User: The target is a HigA family addiction module antitoxin from Oceanibaculum nanhaiense, and the binder is a nanobody. What site does it cover?

Target: MAAATATATRDAFAIVTPGDVLKEEFLAEYGLSQNALARAIGISPNRIAEIVNDRRRITADTALRLGLYFGNSPEFWLNLQSQYDLKLAQRALGEEEARRIKAHKAA

Starting nanobody: QVQLQESGGGLVQPGGSLRLSCAASGSDISKMNQGWYRQPPGKQREWVATILRRGGTIYADSVKGRFAISRDNAKNTVYLQMNDLKPEDTAVYYCNAFKIGEPSWGQGTQVTVSS

This is the structural model for those sequences.
């Protein structure tokens, strides 16, 4: 099996990280610097920078602040993060180990 | 600046399907992000799904696997395909579009899921 087949299909839009979304779809589109966003939502510029560079997860506190500021709901930011986390975990788990784990079925 | 009009709502039985449409005019939605939100009776408006400018989609947990957001740039229209509908999905559904500045909202379309 060519790794390219499974990887390419699974990764079609998976390259877009939470940091990429914040940077490209929000900061760039609104003409906001990271420092301006940090001031607006009351968290440190370093914390914003780490999120943009995919070194820090979007937590519930950050999601609330972003959702209030951008008006797109905290749940958007939390689900953006959780979808990315799940894709990473699926890639790390691997197909063989995933097949070994069987769903519980009650009689 | 962008004007939005939702349609496609109605009364449906549990397990049924509906396809909502959000027709846009005044701006090219291919250059914007769009979302669907809903307001259940007596509750606050809640986020349902988003389609990003570059095509990525994100869903609320309550609708994952049942709803699908899509966009037809040629028709300047965003869709929400709703399958396996449940009474809890009863709400007024709104679309929005956003890029820079305040988001634009439609006036909403009623979806009622009742046996």
């Amino acid at each position: 099996m060519a790794a390219a087949t499974a990887t390419a299909t699974r990764d079609a839009f998976a390259i877009v990280t939470p940091g990429d979304v914040l940077k490209e779809e929000f900061l760039a589109e609104y003409g906001l610097s990271q420092n301006a966003l940090a001031r607006a939502i009351g968290i440190s510029p370093n914390r914003i920078a780490e999120i943009v560079n995919d070194r820090r997860r979007i937590t519930a506190d950050t999601a609330l602040r972003l959702g209030l500021y951008f008006g797109n709901s905290p749940e958007f930011w939390l689900n953006l993060q959780s979808q990315y986390d799940l894709k990473l975990a699926q890639r790390a788990l691997g197909e063989e180990e995933a097949r070994r784990i069987k769903a519980h079925k009650a009689a | 600046q962008v004007q939005l009009q939702e349609s496609g709502g109605g009364l449906v039985q549990p397990g049924g399907s509906l396809r909502l449409s959000c027709a846009a005019s005044g701006s090219d939605i291919s250059k914007m992000n769009q979302g669907w939100y809903r307001q259940p009776p007596g509750k606050q408006r809640e986020w349902v799904a988003t389609i990003l400018r570059r095509g990525g989609t994100i869903y609320a947990d309550s609708v994952k696997g049942r709803f699908a957001i899509s966009r037809d740039n040629a028709k300047n229209t965003v869709y929400l395909q709703m399958n396996d509908l449940k009474p809890e999905d009863t709400a007024v559904y709104y679309c929005n579009a956003f890029k820079i500045g305040e988001p634009s909202w439609g006036q909403g379309t009623q979806v009622t899921v009742s046996s």

Model: A mostly helical surface, with a hydrophobic patch beside an acidic edge. Binder Trp47, Thr50, Leu52 and Ile58 surround target Phe76, while binder Arg53 forms salt bridges with target Glu25 and Glu29. In CDR3, Phe98 rests on target Phe26, and Ile100 on target Glu29 and Tyr30.

All structures and effects on binding here come from computation, not experiment. Numbering is sequential along each chain, not an antibody scheme.

User: Round 1 changes the binder's CDR2: threonine 50 to tyrosine, leucine 52 to methionine and arginine 54 to tyrosine. What happens?

Model: Predicted binding is greatly reduced. Thr50 and Leu52 originally meet target Phe76, while Arg54 only grazes the acidic edge. The variant has no reliable pose, so crowding by the larger Tyr50 is just one possibility.

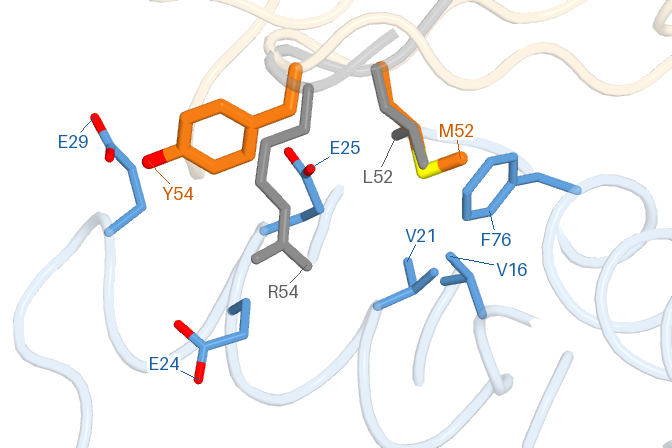
Leucine 52 to methionine and arginine 54 to tyrosine near target Val21, Glu25 and Phe76, with old side chains gray, new ones orange and target residues blue. Dashes in these pictures mark polar contacts in a single prediction; some don't hold up in repeat predictions, and the text doesn't count them.

User: What about arginine 54 to glutamate with tyrosine 59 to aspartate?

Model: The pair is computed to be strongly unfavorable against the starting design. There, the Tyr59 backbone hydrogen-bonds to target Asn79. Adding negative charge near target Glu24 and Glu25 may cause repulsion, though the new pose is uncertain.

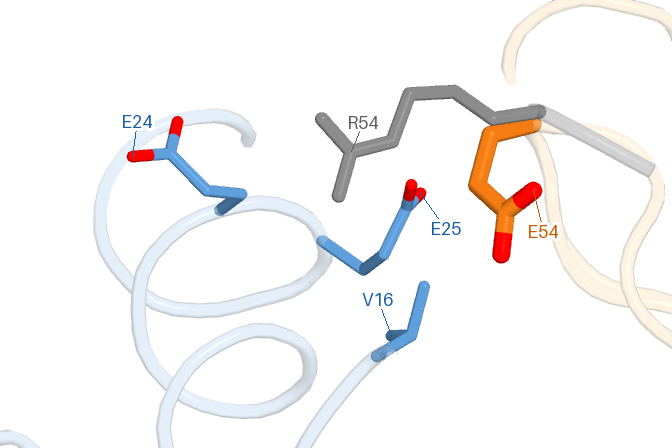
Arginine 54 to glutamate beside target Glu24 and Glu25.

User: And arginine 54 to serine alone?

Model: Predicted binding is essentially unchanged, so the start remains the running best. Ser54 replaces a glancing contact with a hydrogen bond to target Glu25, suggesting that the long cationic side chain is dispensable here.

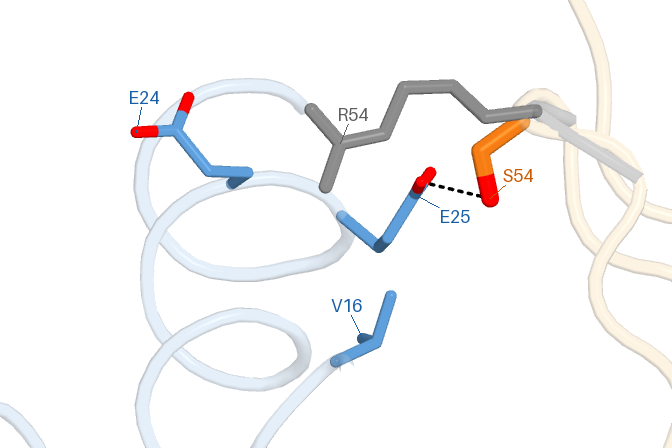
Arginine 54 to serine near target Val16, Glu24 and Glu25.

User: Round 4 combines asparagine 33 to aspartate, arginine 53 to tyrosine and glycine 101 to leucine.

Model: This is expected to reduce affinity sharply, and the binder cannot be placed with confidence. Tyrosine cannot form Arg53's salt bridges, Asp33 in CDR1 adds charge near target Glu25, and Leu101 adds bulk near target Tyr30. Any of these could contribute.

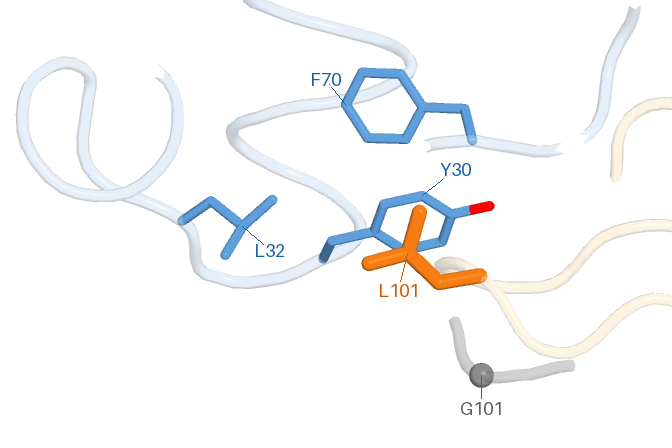
Glycine 101 to leucine, laid onto the earlier pose, near target Tyr30, Leu32 and Phe70.

User: How does CDR3 respond to phenylalanine 98 to tyrosine and lysine 99 to leucine?

Model: The predicted effect is negative. A hydroxyl joins the ring that lies against target Phe26, and a positive charge disappears near target Glu29. Without a dependable pose, the cause stays open.

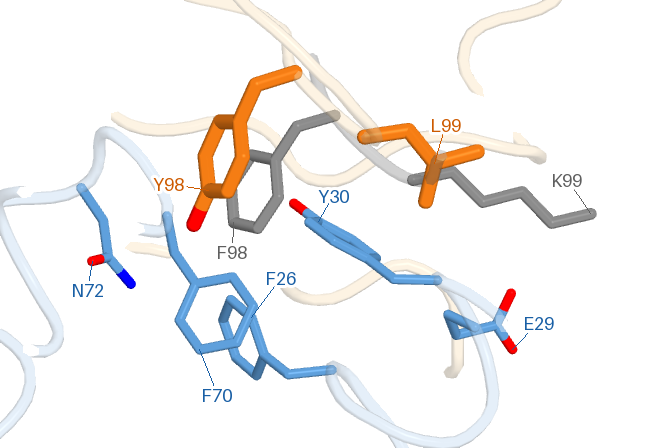
Phenylalanine 98 to tyrosine and lysine 99 to leucine near target Phe26, Glu29 and Tyr30.

User: And threonine 50 to tryptophan with phenylalanine 98 to leucine?

Model: Predicted binding is reduced, with no clear pose. Tryptophan may be too large for threonine's place against target Phe76, and leucine gives up an aromatic contact with target Phe26.

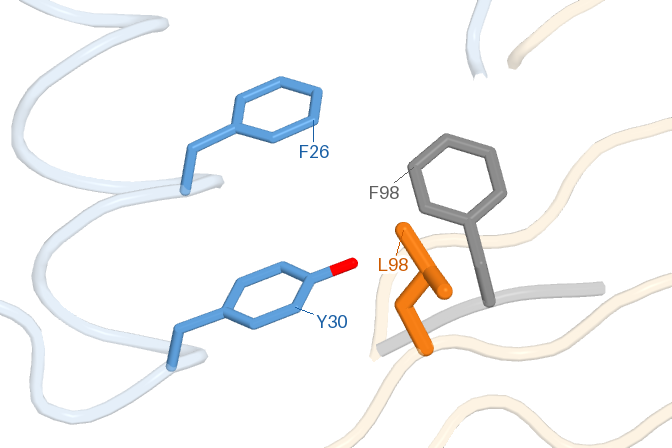
Phenylalanine 98 to leucine beside target Phe26 and Tyr30.

User: Round 7 changes isoleucine 100 to proline.

Model: This mutation is expected to enhance affinity and gives a new running best. Pro100 lies against target Glu29 and Tyr30 as isoleucine does, but the pose shifts. Framework Asp61 gains a backbone hydrogen bond to target Glu75, although their like charges come close. Proline may stiffen CDR3 in a useful shape.

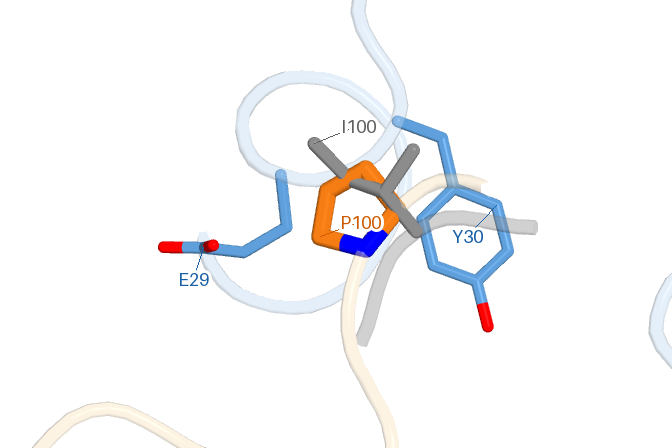
Isoleucine 100 to proline beside target Glu29 and Tyr30.

User: What follows from asparagine 33 to histidine and phenylalanine 98 to asparagine?

Model: Predicted binding is improved, and both mutations join Pro100 in the running best. In the shifted pose, both old residues make only faint contact. His33 now sits against target Glu25 and Phe26 and hydrogen-bonds to the Glu25 backbone, while Asn98 touches and hydrogen-bonds to target Tyr30. Together these apparently outweigh the lost salt bridges from binder Arg53 and Arg54 to target Glu25.

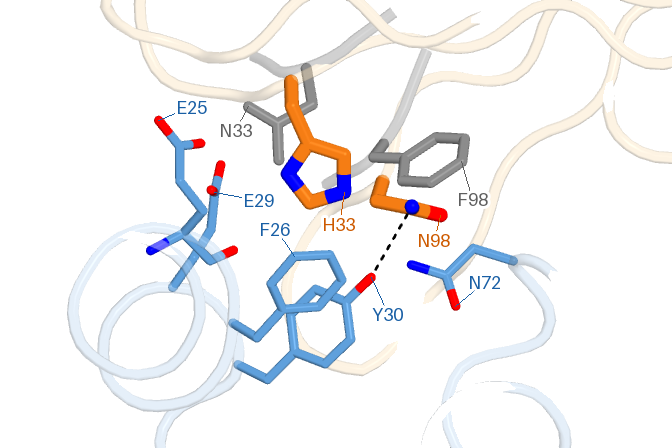
Asparagine 33 to histidine and phenylalanine 98 to asparagine near target Glu25, Phe26 and Tyr30.

User: Round 9 pairs leucine 52 to threonine with tyrosine 59 to proline.

Model: The predicted effect is strongly negative, and no trustworthy pose emerges. Threonine offers target Val21 less hydrophobic surface than leucine, and proline may distort the backbone that bonds to target Asn79.

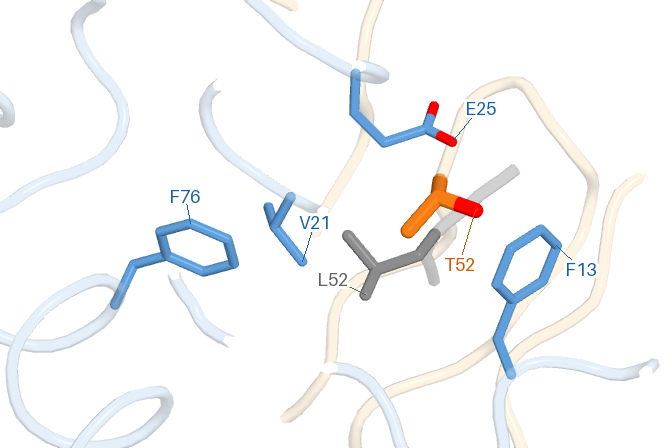
Leucine 52 to threonine near target Val21, Glu25 and Phe76.

User: What about threonine 50 to valine, arginine 53 to glutamine and proline 100 to leucine?

Model: Together they are computed to be highly unfavorable. They remove a hydroxyl beside target Phe76, the charge now paired with target Glu24, and proline's constraint on CDR3. The pose is unresolved, and the effects cannot be separated.

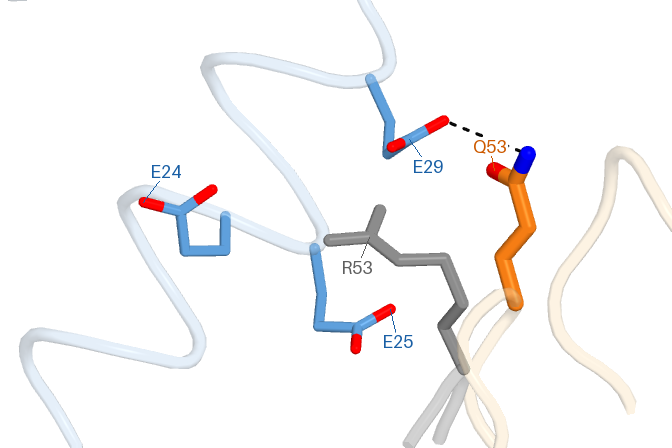
Arginine 53 to glutamine beside target Glu24, Glu25 and Glu29.

User: And lysine 31 to aspartate with arginine 54 to glycine?

Model: Predicted binding is much reduced. Both original residues only skim the acidic edge, and the variant lacks a reliable pose, so contacts explain little. A more negative binder may suit this surface poorly, or glycine may loosen CDR2.

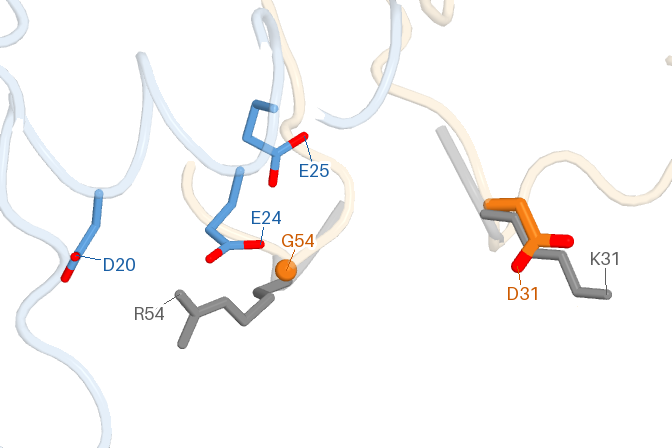
Lysine 31 to aspartate and arginine 54 to glycine, laid onto the earlier pose, with target Asp20, Glu24 and Glu25.

User: Round 12 makes two mutations, arginine 53 to serine and proline 100 to serine.

Model: The predicted effect is about neutral, and neither is kept. Ser53 hydrogen-bonds to target Glu25 and Glu29 in place of the Glu24 salt bridge, while Ser100 hardly reaches target Tyr30. Binder Leu52 gains contact with target Phe26 and Phe76, but binder Tyr59 and Asp61 lose their backbone hydrogen bonds. The gains and losses seem to cancel.

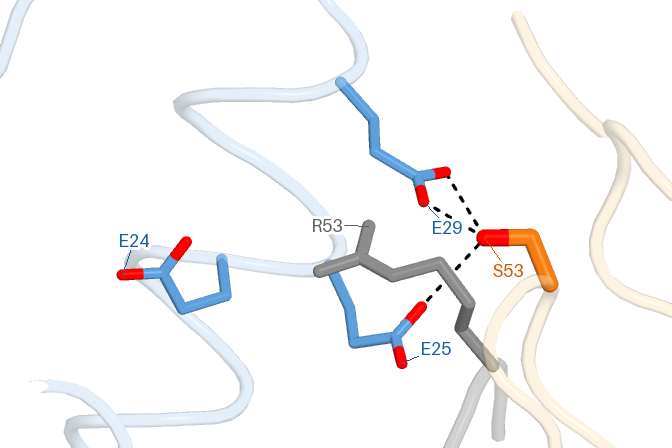
Arginine 53 to serine near target Glu24, Glu25 and Glu29.

User: How do histidine 33 to lysine, leucine 52 to lysine and asparagine 98 to phenylalanine fare?

Model: They are expected to reduce affinity greatly. The histidine ring on target Phe26 and the amide beside target Tyr30 both go, and a charge replaces leucine near hydrophobic target Val21. Burying that charge could be costly, but the pose is too uncertain to tell.

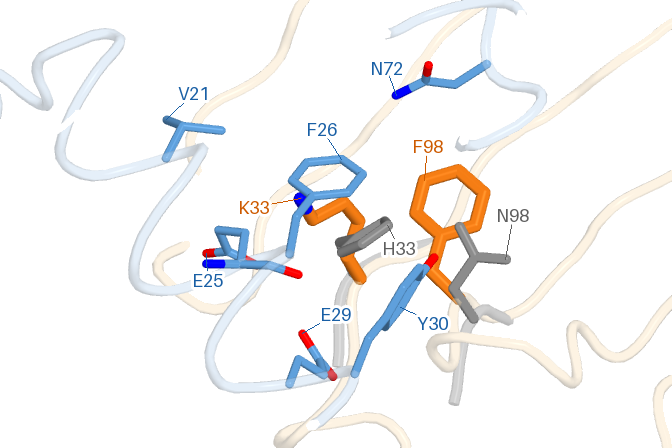
Histidine 33 to lysine and asparagine 98 to phenylalanine, laid onto the earlier pose, near target Glu25, Phe26 and Tyr30.

User: And tyrosine 59 to phenylalanine with asparagine 98 to valine?

Model: Predicted binding is sharply reduced. Phe59 keeps the backbone bond to target Asn79, whereas Val98 touches target Tyr30 without hydrogen-bonding to it. Binder Asp61 also loses its bond to target Glu75. These polar losses may outweigh a regained salt bridge between binder Arg53 and target Glu25.

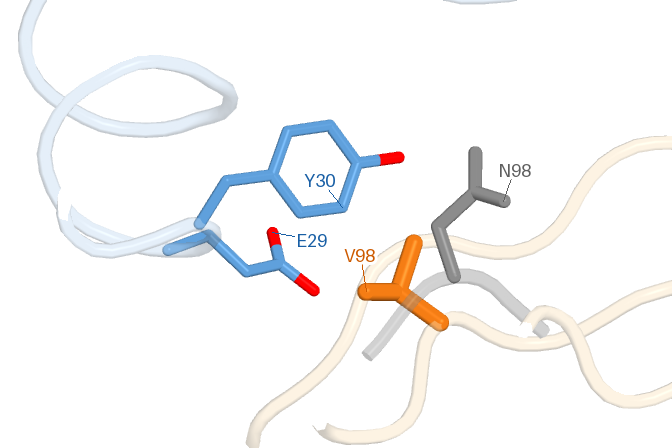
Asparagine 98 to valine beside target Glu29 and Tyr30.

User: Round 15 changes only isoleucine 58 to phenylalanine.

Model: That is computed to be strongly unfavorable. This CDR2 position keeps contact with target Phe76 and Leu80 but loses Asn79. Binder Trp47 leaves target Ser73, and binder Arg53 loses hydrogen bonds to target Glu24 and Glu25, suggesting that the larger ring unsettles the wider interface.

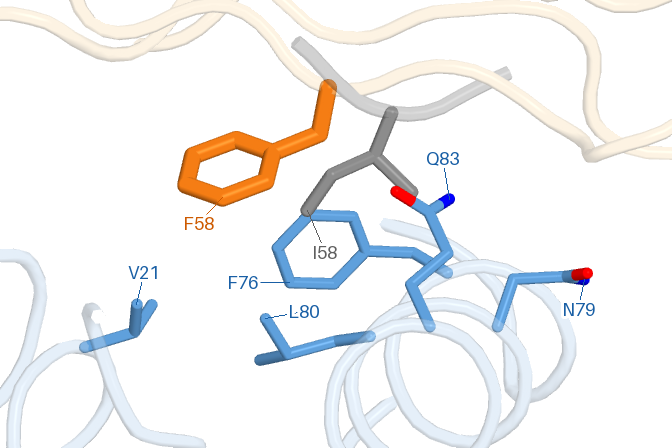
Isoleucine 58 to phenylalanine near target Phe76, Asn79, Leu80 and Gln83.

User: What does methionine 32 to tyrosine do in CDR1?

Model: Its predicted effect is negative. Met32 brushes target Glu29, while Tyr32 finds no steady partner. Elsewhere, binder Trp47 trades target Ser73 for Asn79 and binder Asp61 loses its bond to target Glu75, so the effect may be indirect.

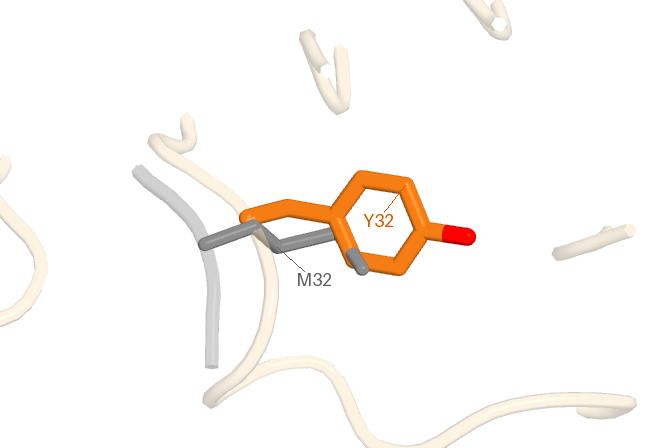
Methionine 32 to tyrosine, with the old binder laid onto the new pose and no target residue close enough to draw.

User: Round 17 combines leucine 52 to phenylalanine, arginine 54 to serine and isoleucine 58 to phenylalanine.

Model: Predicted binding is improved, and all three enter the running best. Phe52 keeps leucine's contacts with target Val21 and Glu25 and adds Phe26 and Phe76. Ser54 hydrogen-bonds to target Glu25, and Phe58 covers target Phe76, Leu80 and Gln83. The pose shifts: binder His33 reaches target Tyr30, and framework Tyr37 bonds to target Ser73.

Alone, Phe58 is computed to be strongly unfavorable and Ser54 neutral in the starting design. The two rings may therefore fit the patch jointly, but no variant isolates Phe52.

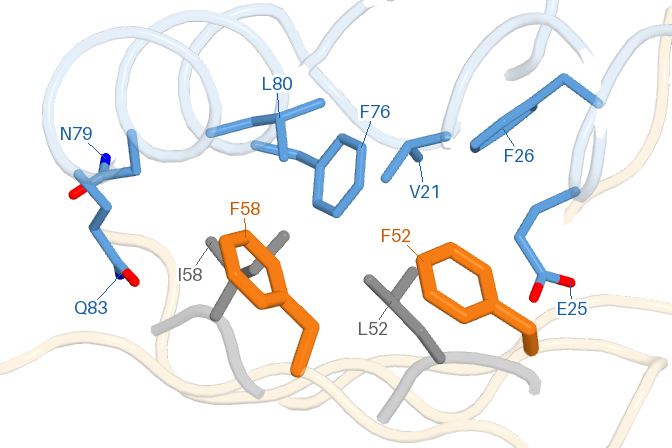
Isoleucine 58 to phenylalanine and leucine 52 to phenylalanine near target Val21, Phe26, Phe76 and Leu80.

User: And arginine 53 to valine?

Model: Predicted binding is about unchanged, so arginine stays. Val53 simply rests against target Glu29, replacing a salt bridge and a hydrogen bond to its backbone, and binder Phe52 loses target Val21. The salt bridge apparently adds little in this pose.

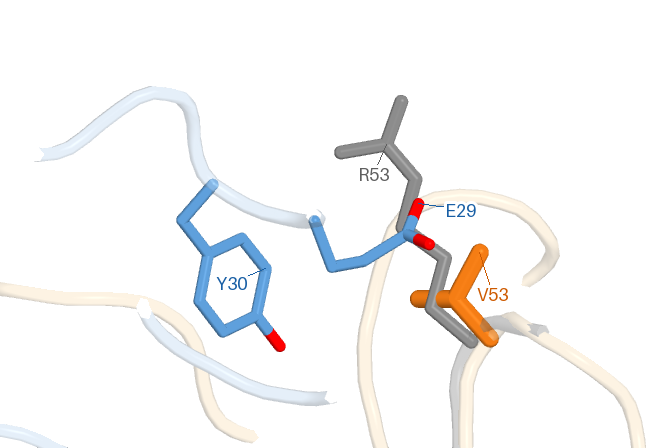
Arginine 53 to valine beside target Glu29 and Tyr30.

User: Which design is best overall?

Model: The round 17 design, carrying His33, Phe52, Ser54, Phe58, Asn98 and Pro100. Its predicted binding is greatly improved over the start, and its interface is modelled with confidence.

Sequence: QVQLQESGGGLVQPGGSLRLSCAASGSDISKMHQGWYRQPPGKQREWVATIFRSGGTFYADSVKGRFAISRDNAKNTVYLQMNDLKPEDTAVYYCNANKPGEPSWGQGTQVTVSS

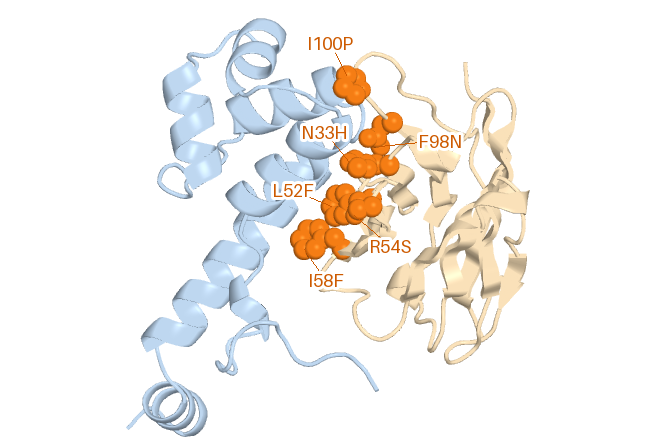
The whole final complex, with the target pale blue, the binder pale orange and side chains that differ from the start as orange spheres.

User: What does this target want from a binder?

Model: The predictions favor aromatic cover over target Val21, Phe26, Phe76 and Leu80, supplied by binder Trp47, Phe52 and Phe58 alongside a small Thr50. Phe58 is favored only in combination with Phe52 and Ser54. Around target Tyr30, they favor a ring that can also hydrogen-bond at binder position 33, a small polar amide at 98 and proline at 100. Along the acidic edge, binder positions 53 and 54 tolerate some small neutral residues, so salt bridges appear optional.

They disfavor variants that add carboxylates near that edge, put large rings at binder position 50, or make position 52 polar or charged. Those cautions are inferences, since each comes from combined mutations.